Researcher: The starting design is a 70-residue minibinder against the anaphase-promoting complex subunit 4 WD40 domain-containing protein of Agaricus bisporus var. burnettii.

Binder: MVDISDILGKTAEEAIEFLKEYAEENGLDFELARNDEGNLVATLSKDEDYLIYFVLVDGDRVIEVRQKIR

Target, possibly a single domain: MLEYRPARRLDLVDKACRVRCVMFSPDGNFLAAGIDDEVVVWSTSSWSIQFVQQSPSRVLSLAWEGLDQLYFGSENGVLTTVIVSEKEFVTTCFCASQKPIEYIAVHRQTGYMALGGEDEVTIWKSNFSSYWGAPGK

Modelled complex:
């Protein structure tokens, strides 16, 4: 049986904040957390904050796609994508639902993304081409 | 910094005014153009740092916002 013990506590600046979701990156090198209306990402090697991203409303869900792309869903139905490259930090948002986005699941091999909430599951398909000549920048 | 979600649902005119006001309040240069796809591109800059906003509009409303930071 796998047992767990306390190893580290990450102190938040605002003691009145509420963390609603956490998720390690696929390689375990980063931890993302939805804290009120912000997403905070720590390095797991230094436990220093790598970035903080504002959300349109309470962050309810997180999902990583690979090592450089983070999705988060908010209470007002907006889906936000953060992409970090060597020279750019790209953030995209759009209204994916009229209802809270409580769950996000990503299947990178197929390009499917599932969004879940109160009474719906919606499936999104990436139109991403393998041709890199026109990435969103 | 502008929370790009504050632009969603605004009219294109409201979004441009919002970004212009932000630039003025923060001492940033403001430039507006359209790209080849017809999207509004607002560039807010100071010295070598800049923020680029791509604003996709359907009818008269903003339906998607993309921000690049360099």
């Amino acid at each position: 049986m796998l047992e767990y013990r306390p190893a580290r506590r990450l102190d938040l600046v605002d003691k009145a904040c509420r963390v609603r979701c956490v998720m390690f990156s696929p390689d375990g090198n980063f931890l993302a957390a939805g804290i009120d209306d912000e997403v905070v990402v720590w390095s797991t090697s230094s436990w220093s904050i790598q970035f903080v991203q504002q959300s349109p409303s309470r962050v309810l869900s997180l999902a990583w796609e690979g090592l450089d792309q983070l999705y988060f869903g908010s209470e007002n139905g907006v889906l936000t994508t953060v992409i970090v490259s060597e020279k750019e930090f790209v953030t995209t948002c759009f209204c994916a639902s009229q209802k809270p986005i409580e769950y996000i699941a990503v299947h990178r091999q197929t390009g499917y993304m599932a969004l879940g909430g109160e009474d719906e599951v919606t499936i999104w398909k990436s139109n991403f081409s393998s041709y890199w000549g026109a990435p969103g920048k | 910094m502008v929370d790009i979600s504050d632009i969603l649902g605004k009219t294109a005119e409201e979004a441009i005014e919002f970004l212009k006001e932000y630039a003025e309040e923060n001492g940033l240069d403001f430039e507006l153009a359209r790209n080849d796809e017809g999207n509004l591109v607002a560039t807010l800059s100071k010295d070598e740092d800049y923020l680029i906003y791509f604003v996709l509009v359907d009818g008269d409303r903003v339906i998607e916002v993309r921000q690049k930071i360099r």

How does the binder sit?

Modeller: Its fifth strand pairs with a target strand: binder Val65, Gln67 and Ile69 form backbone hydrogen bonds with target Cys93, Thr91 and Phe89, respectively. Between them, binder Glu64, Arg66 and Lys68 lie across target Phe94, Thr92, Val90 and Glu88. A binder loop adds Ile4, Ser5 and Leu8 around target Pro56, Val78 and Cys93. All structures and outcomes here are predicted, not measured.

Researcher: With that as the reference, what does the binder mutation Asn35→Asp do?

Modeller: Asn35, on the second strand, has no lasting target contact. The mutation is predicted to be neutral, so the reference stands. Aspartate makes no lasting contact either, which probably explains why its charge matters little.

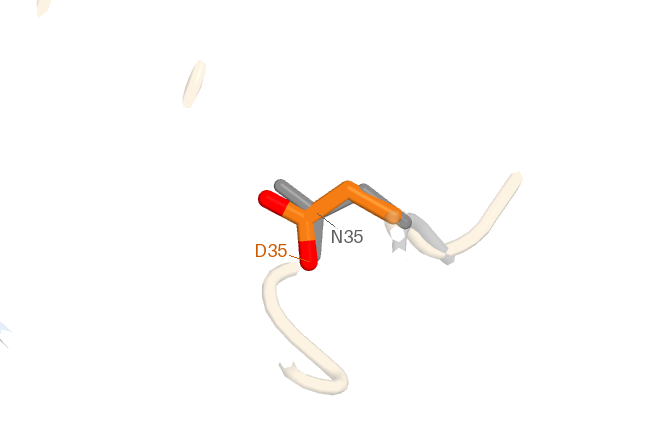
Asn35→Asp, with the old binder overlaid on the new pose and no target residue near enough to draw; close-ups show old side chains gray, new ones orange and target residues blue. In every panel, a dashed line is a polar contact in that particular model; a bond that most other predictions lack is treated as absent in the text.

Researcher: And Glu64→Met, on the pairing strand?

Modeller: Glu64 rests against target Thr92 and Phe94. The mutant scores above the reference and replaces it. Methionine keeps both contacts and adds target Trp132; a flexible nonpolar chain probably suits these aromatics better than a carboxylate. Binder Asn39 also reaches that tryptophan, while target Cys95 gains packing from binder Leu8 and a backbone hydrogen bond with binder Ile63.

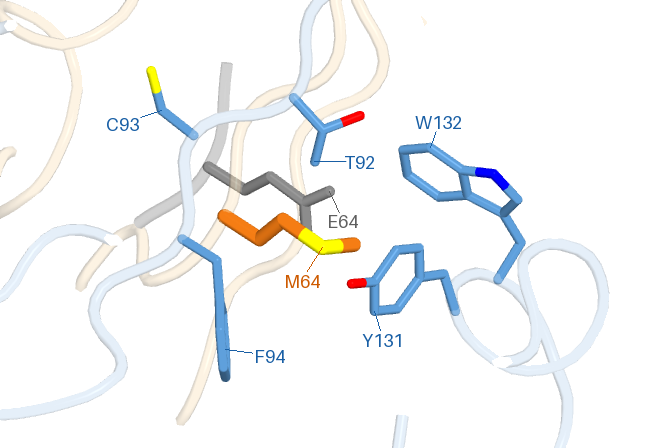
Glu64→Met beside target Thr92, Phe94 and Trp132.

Researcher: What about Ser5→Gly + Lys68→Arg?

Modeller: Ser5 touches target Pro56, and Lys68 lies on target Val90. The pair scores level with the reference and is not kept. Glycine only grazes the target, whereas arginine keeps the valine contact and forms a salt bridge with target Glu88. A loss and a gain may cancel.

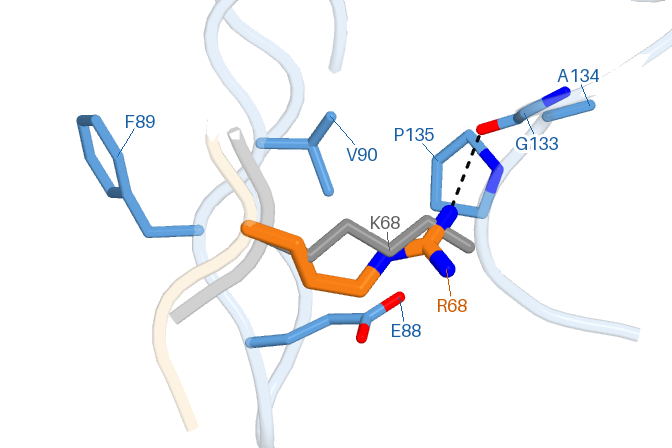
Lys68→Arg beside target Glu88 and Val90.

Researcher: How does Ile69→Ser fare?

Modeller: Ile69 pairs through its backbone with target Phe89. The prediction is neutral, and isoleucine stays. Serine preserves that hydrogen bond, suggesting the backbone matters most here, although binder Asn39 loses target Trp132.

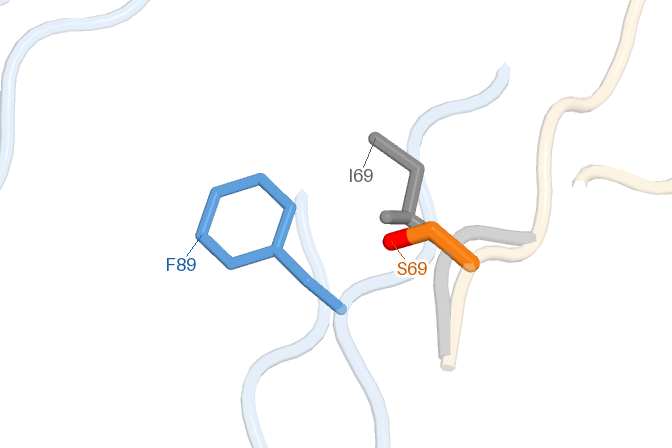
Ile69→Ser beside target Phe89.

Researcher: What happens with Leu8→Glu in the loop?

Modeller: Leu8 nestles against target Val78, Cys93 and Cys95. This mutant scores far below the reference. Its placement is too uncertain to describe contacts, but burying a charge in that nonpolar patch would probably be costly.

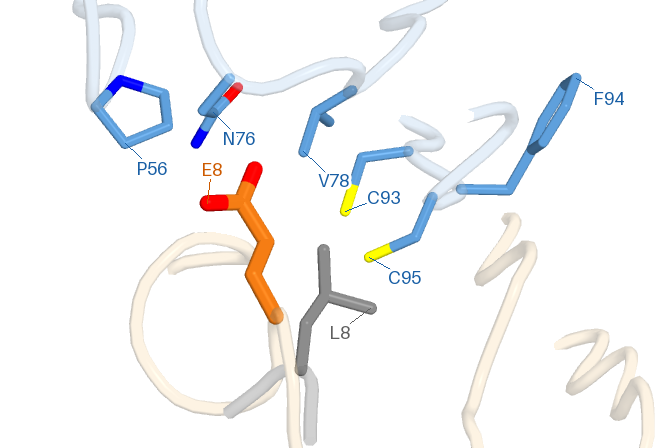
Leu8→Glu with target Val78, Cys93 and Cys95.

Researcher: And Asn35→Asp + Lys68→Ile?

Modeller: Asn35 now brushes target Trp132, and Lys68 lies on target Val90. The mutant is predicted to bind more tightly and becomes the reference. Ile68 packs against target Glu88 and Val90, while Asp35 has no stable contact. Binder Arg66 gains a hydrogen bond to the target's Trp132 backbone, though binder Ile63 loses its own to target Cys95. Isoleucine, which favors strands, is the likelier contributor, since Asn35→Asp alone is neutral in the starting design.

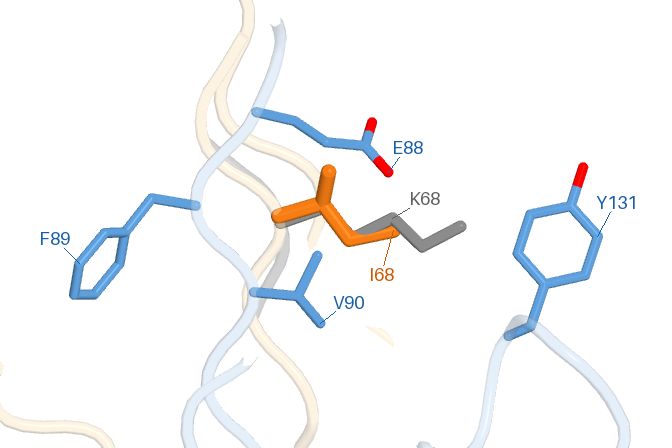
Lys68→Ile beside target Glu88 and Val90.

Researcher: What does Val65→Thr + Arg66→Leu do?

Modeller: Val65 pairs with target Cys93. Arg66 touches target Val90, Thr92 and Trp132, hydrogen bonding to that threonine and the backbone of target Tyr131 and Trp132. The combination is predicted to be deleterious. Thr65 keeps the pairing, and Leu66 packs against target Thr92, Tyr131 and Trp132. Losing arginine's hydrogen bonds may be responsible, but this mutant cannot separate the two mutations.

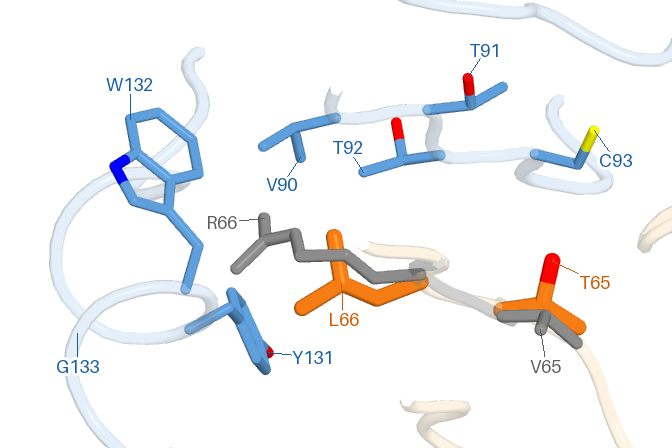
Val65→Thr + Arg66→Leu near target Thr92, Cys93 and Trp132.

Researcher: How about Ile68→Leu?

Modeller: Ile68 contacts target Glu88 and Val90. Leucine scores below the reference. It retains only the valine contact, and binder Arg66 loses its bond to target Trp132. Isoleucine's branching close to the backbone may fit this strand better, so hydrophobicity alone seems insufficient.

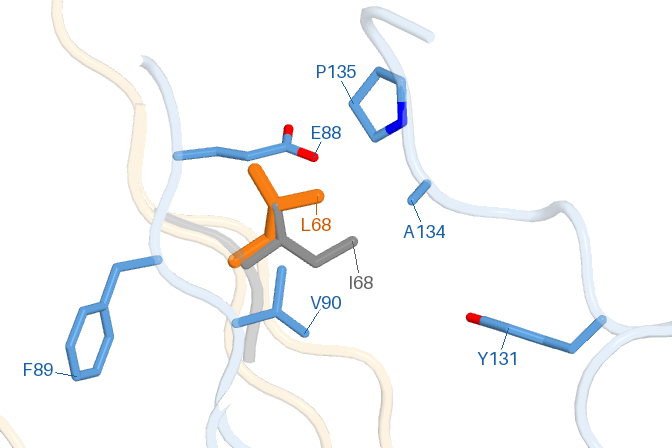
Ile68→Leu beside target Glu88 and Val90.

Researcher: And Ser5→Tyr?

Modeller: Ser5 touches only target Pro56. The mutant scores far above the reference and takes its place. Tyrosine spreads over target Gln54, Ser55, Pro56, Val78 and Cys93, hydrogen bonding to the target's Thr80 and Gln54 backbone. The ring probably fills space that serine leaves empty, with the hydroxyl anchoring it.

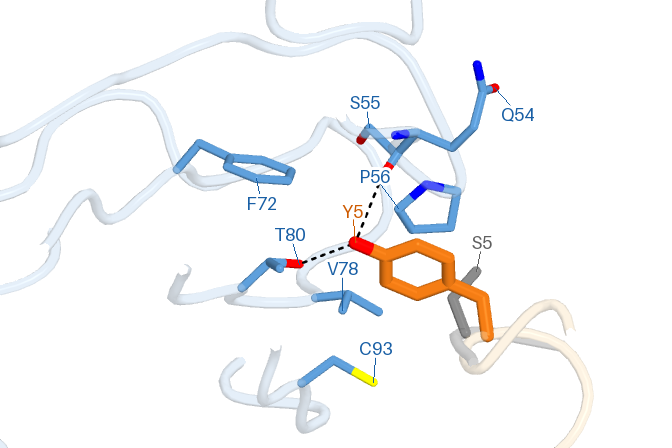
Ser5→Tyr among target Gln54, Pro56, Val78 and Thr80.

Researcher: What happens with Arg66→Trp?

Modeller: In this reference, Arg66 lies across target Val90 and Thr92 and hydrogen bonds to the latter. The mutant is predicted to bind more weakly. Tryptophan touches target Thr92 and Tyr131, which apparently does not repay the lost hydrogen bond and valine contact.

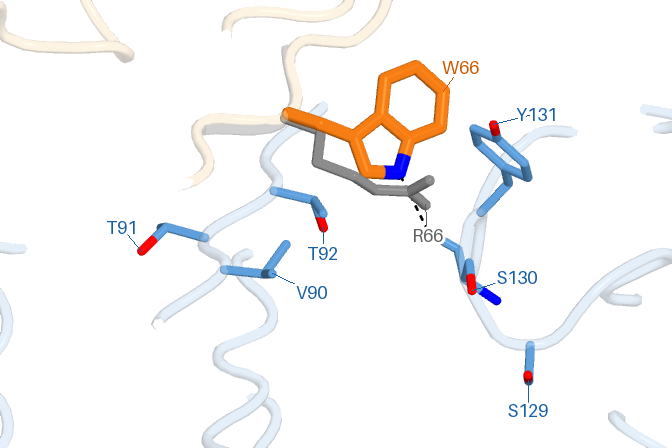
Arg66→Trp near target Val90, Thr92 and Tyr131.

Researcher: And Arg66→Leu by itself?

Modeller: Arginine starts with those same contacts, and the mutant scores below the reference. Leucine covers target Val90, Thr92 and Phe128, while binder Leu8 loses target Phe94. As with tryptophan, the hydrogen bond to target Thr92 disappears, suggesting that packing alone is a poor substitute.

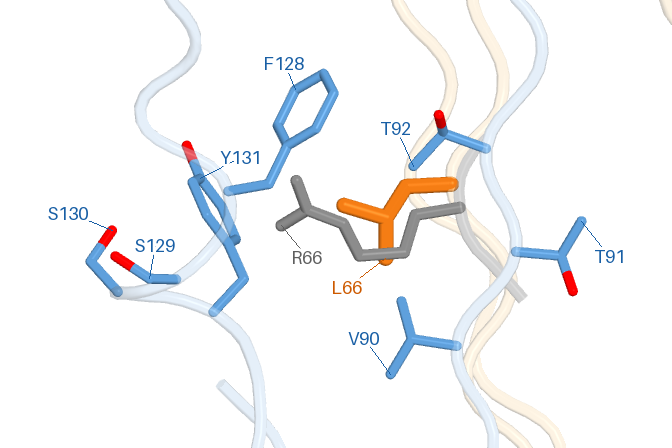
Arg66→Leu near target Val90, Thr92 and Phe128.

Researcher: What about Val65→Thr + Arg70→Gln?

Modeller: Val65 pairs with target Cys93, and Arg70 forms a salt bridge with target Glu88. Together the mutations are predicted to be deleterious. The pairing survives, while glutamine turns the salt bridge into a hydrogen bond. Either the lost charge or threonine's polarity could be the cost.

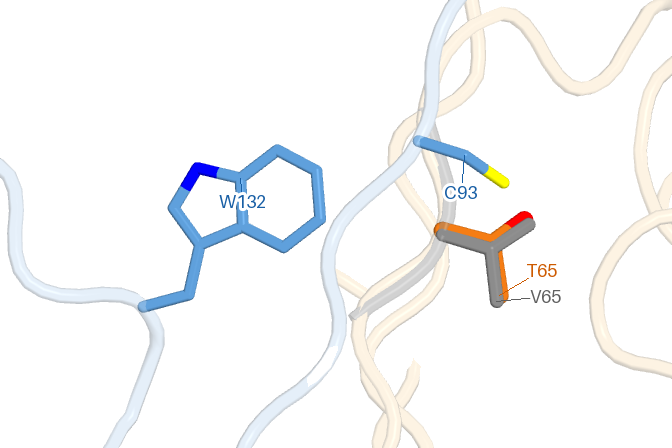
Val65→Thr near target Cys93 and Trp132.

Researcher: How does Asp6→Lys + Asp58→Arg fare?

Modeller: Neither Asp6, in the loop, nor Asp58, on the fourth strand, has a persistent target contact. The pair is predicted to be beneficial and joins the reference. The new residues also lack such contacts, so the interface does not explain the gain. A more positive overall charge is one possible cause.

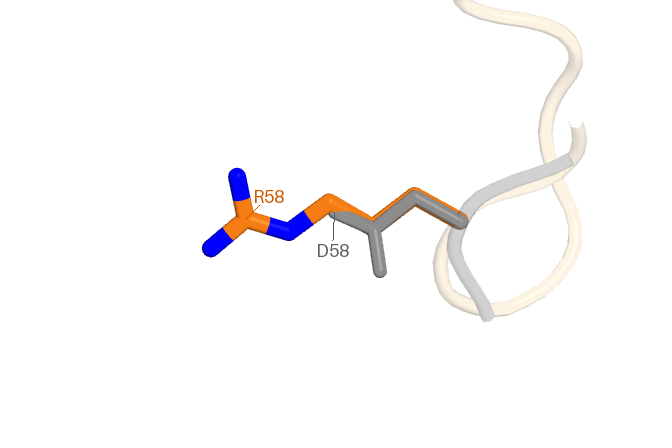
Asp58→Arg, with no target residue near enough to draw.

Researcher: And Leu8→Trp + Arg66→His?

Modeller: Leu8 sits against target Val78, Cys93, Phe94 and Cys95; Arg66 holds target Val90 and Thr92. The mutant is predicted to bind much more weakly. Trp8 keeps leucine's partners, and His66 hydrogen bonds to the target's Thr92 and Trp132 backbone. However, binder Tyr5 loses target Val78 and its bond to target Gln54. The bulky tryptophan may displace the tyrosine, though histidine could share the blame.

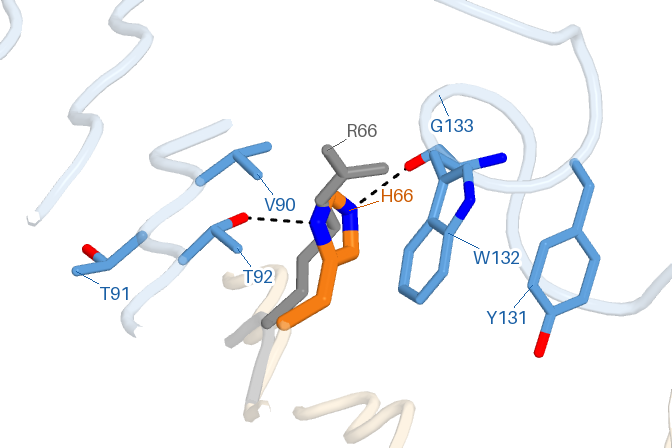
Arg66→His near target Val90, Thr92 and Trp132.

Researcher: What does Met1→Gly + Leu56→Pro do?

Modeller: Met1 has no regular target partner, while Leu56, on the fourth strand, touches target Trp132. This pair scores below the reference. Neither new residue holds a contact, and binder Asn39 and Phe54 also lose that tryptophan. Proline, lacking a backbone amide hydrogen, may distort the sheet, although its effect is not isolated.

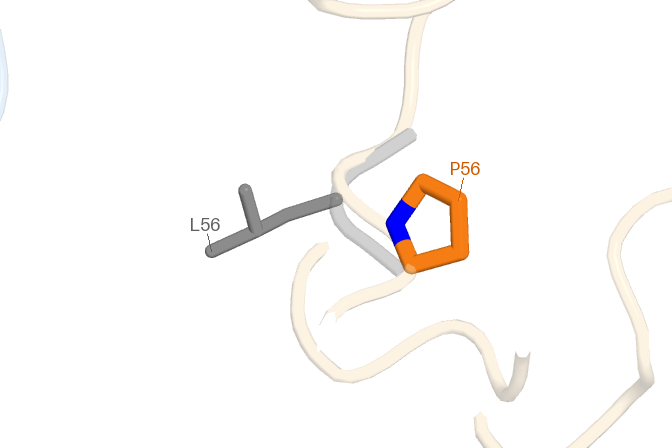
Leu56→Pro, with the old binder overlaid on the new pose and no target residue near enough to draw.

Researcher: How about Leu8→Ile?

Modeller: Leu8 contacts target Val78, Cys93, Phe94 and Cys95. The mutation is predicted to be strongly deleterious. Isoleucine reaches only the cysteines, and a regained backbone bond between binder Ile63 and target Cys95 does not compensate. Since the two side chains are isomers, this patch probably selects for shape.

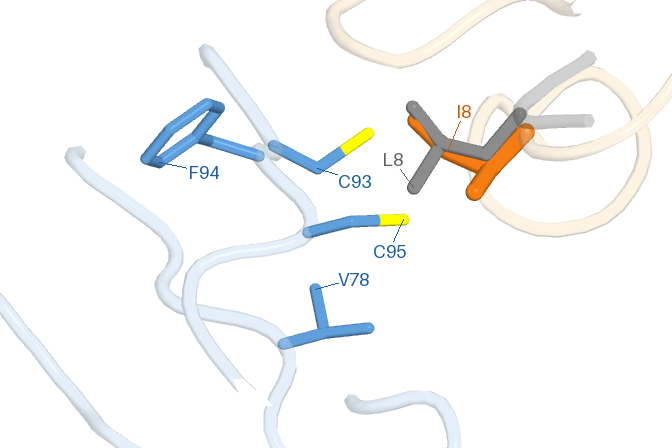
Leu8→Ile with target Val78, Cys93, Phe94 and Cys95.

Researcher: And Asp35→Leu + Ile63→Val?

Modeller: Asp35 grazes target Trp132, and Ile63 skims target Cys93, Phe94 and Cys95. The mutant scores about the same as the reference, which stays. Leu35 has no lasting contact and Val63 skims the same residues, so both side chains seem peripheral.

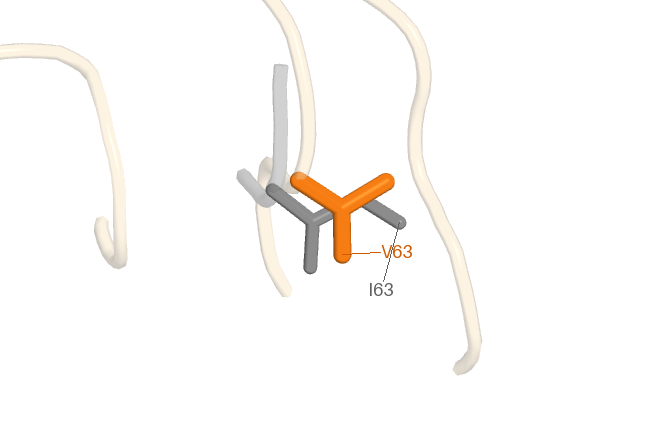
Ile63→Val, with no target residue near enough to draw.

Researcher: What happens with Ile4→Tyr + Tyr5→Phe?

Modeller: Ile4 touches target Thr91 and Cys93, while Tyr5 occupies its patch, bonded to target Gln54 and Thr80. Weaker binding is predicted. Tyr4 takes over those hydrogen bonds, and Phe5 retains only target Gln54, Ser55 and Pro56. The loop may shift into a poorer fit, though neither mutation is isolated.

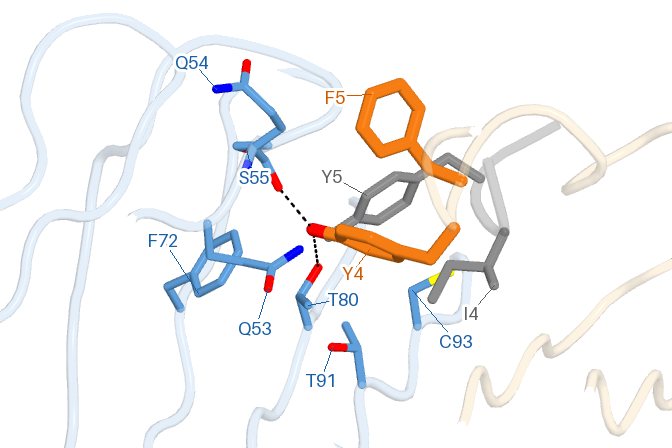
Ile4→Tyr + Tyr5→Phe near target Gln54, Thr80 and Cys93.

Researcher: And Val55→Leu?

Modeller: Val55, on the fourth strand, only brushes target Trp132. The mutation is predicted to be neutral and is not kept. Leucine's contact is just as slight, probably too slight to matter, although binder Val65 gains packing against target Cys93.

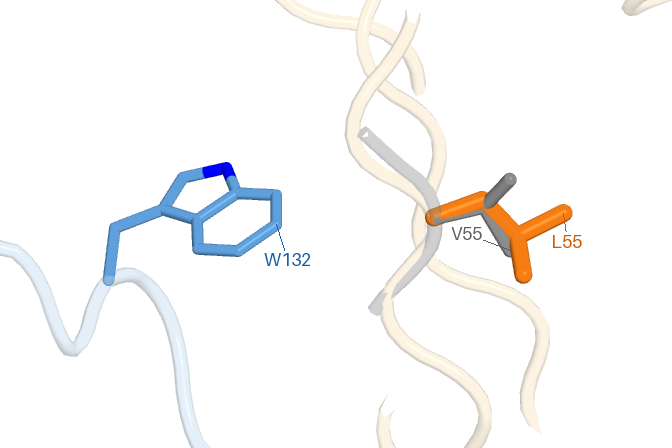
Val55→Leu near target Trp132.

Researcher: Which design is best overall?

Modeller: The one carrying Ser5→Tyr + Asp6→Lys + Asn35→Asp + Asp58→Arg + Glu64→Met + Lys68→Ile. It scores far above the start, with a confidently predicted interface.

Its sequence: MVDIYKILGKTAEEAIEFLKEYAEENGLDFELARDDEGNLVATLSKDEDYLIYFVLVRGDRVIMVRQIIR

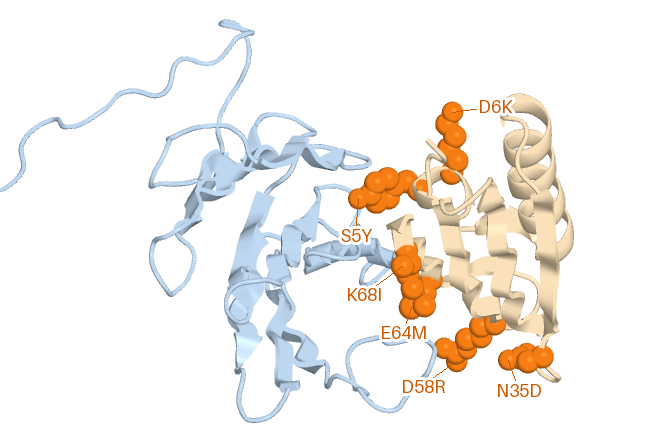
The final complex, with the target pale blue, the binder pale orange and side chains that differ from the start as orange spheres.

Researcher: What does this target want from a binder?

Modeller: The predictions favor a strand paired through binder positions 65, 67 and 69, with methionine at 64 against target Phe94, arginine at 66 hydrogen bonding to target Thr92, and isoleucine at 68 over target Val90. In the binder's loop, they favor tyrosine at 5, combining broad packing with hydrogen bonds, and leucine at 8 for the nonpolar patch. They also lean toward keeping the binder's sheet against target Trp132, its Arg70 beside target Glu88, and its Lys6 and Arg58 together, though that evidence comes from paired mutations.

They disfavor negative charge or altered branching at binder position 8 most clearly, followed by leucine or tryptophan at 66 and leucine at 68. Tryptophan at 8, proline at 56 and threonine at 65 are also suspect, although none appears alone.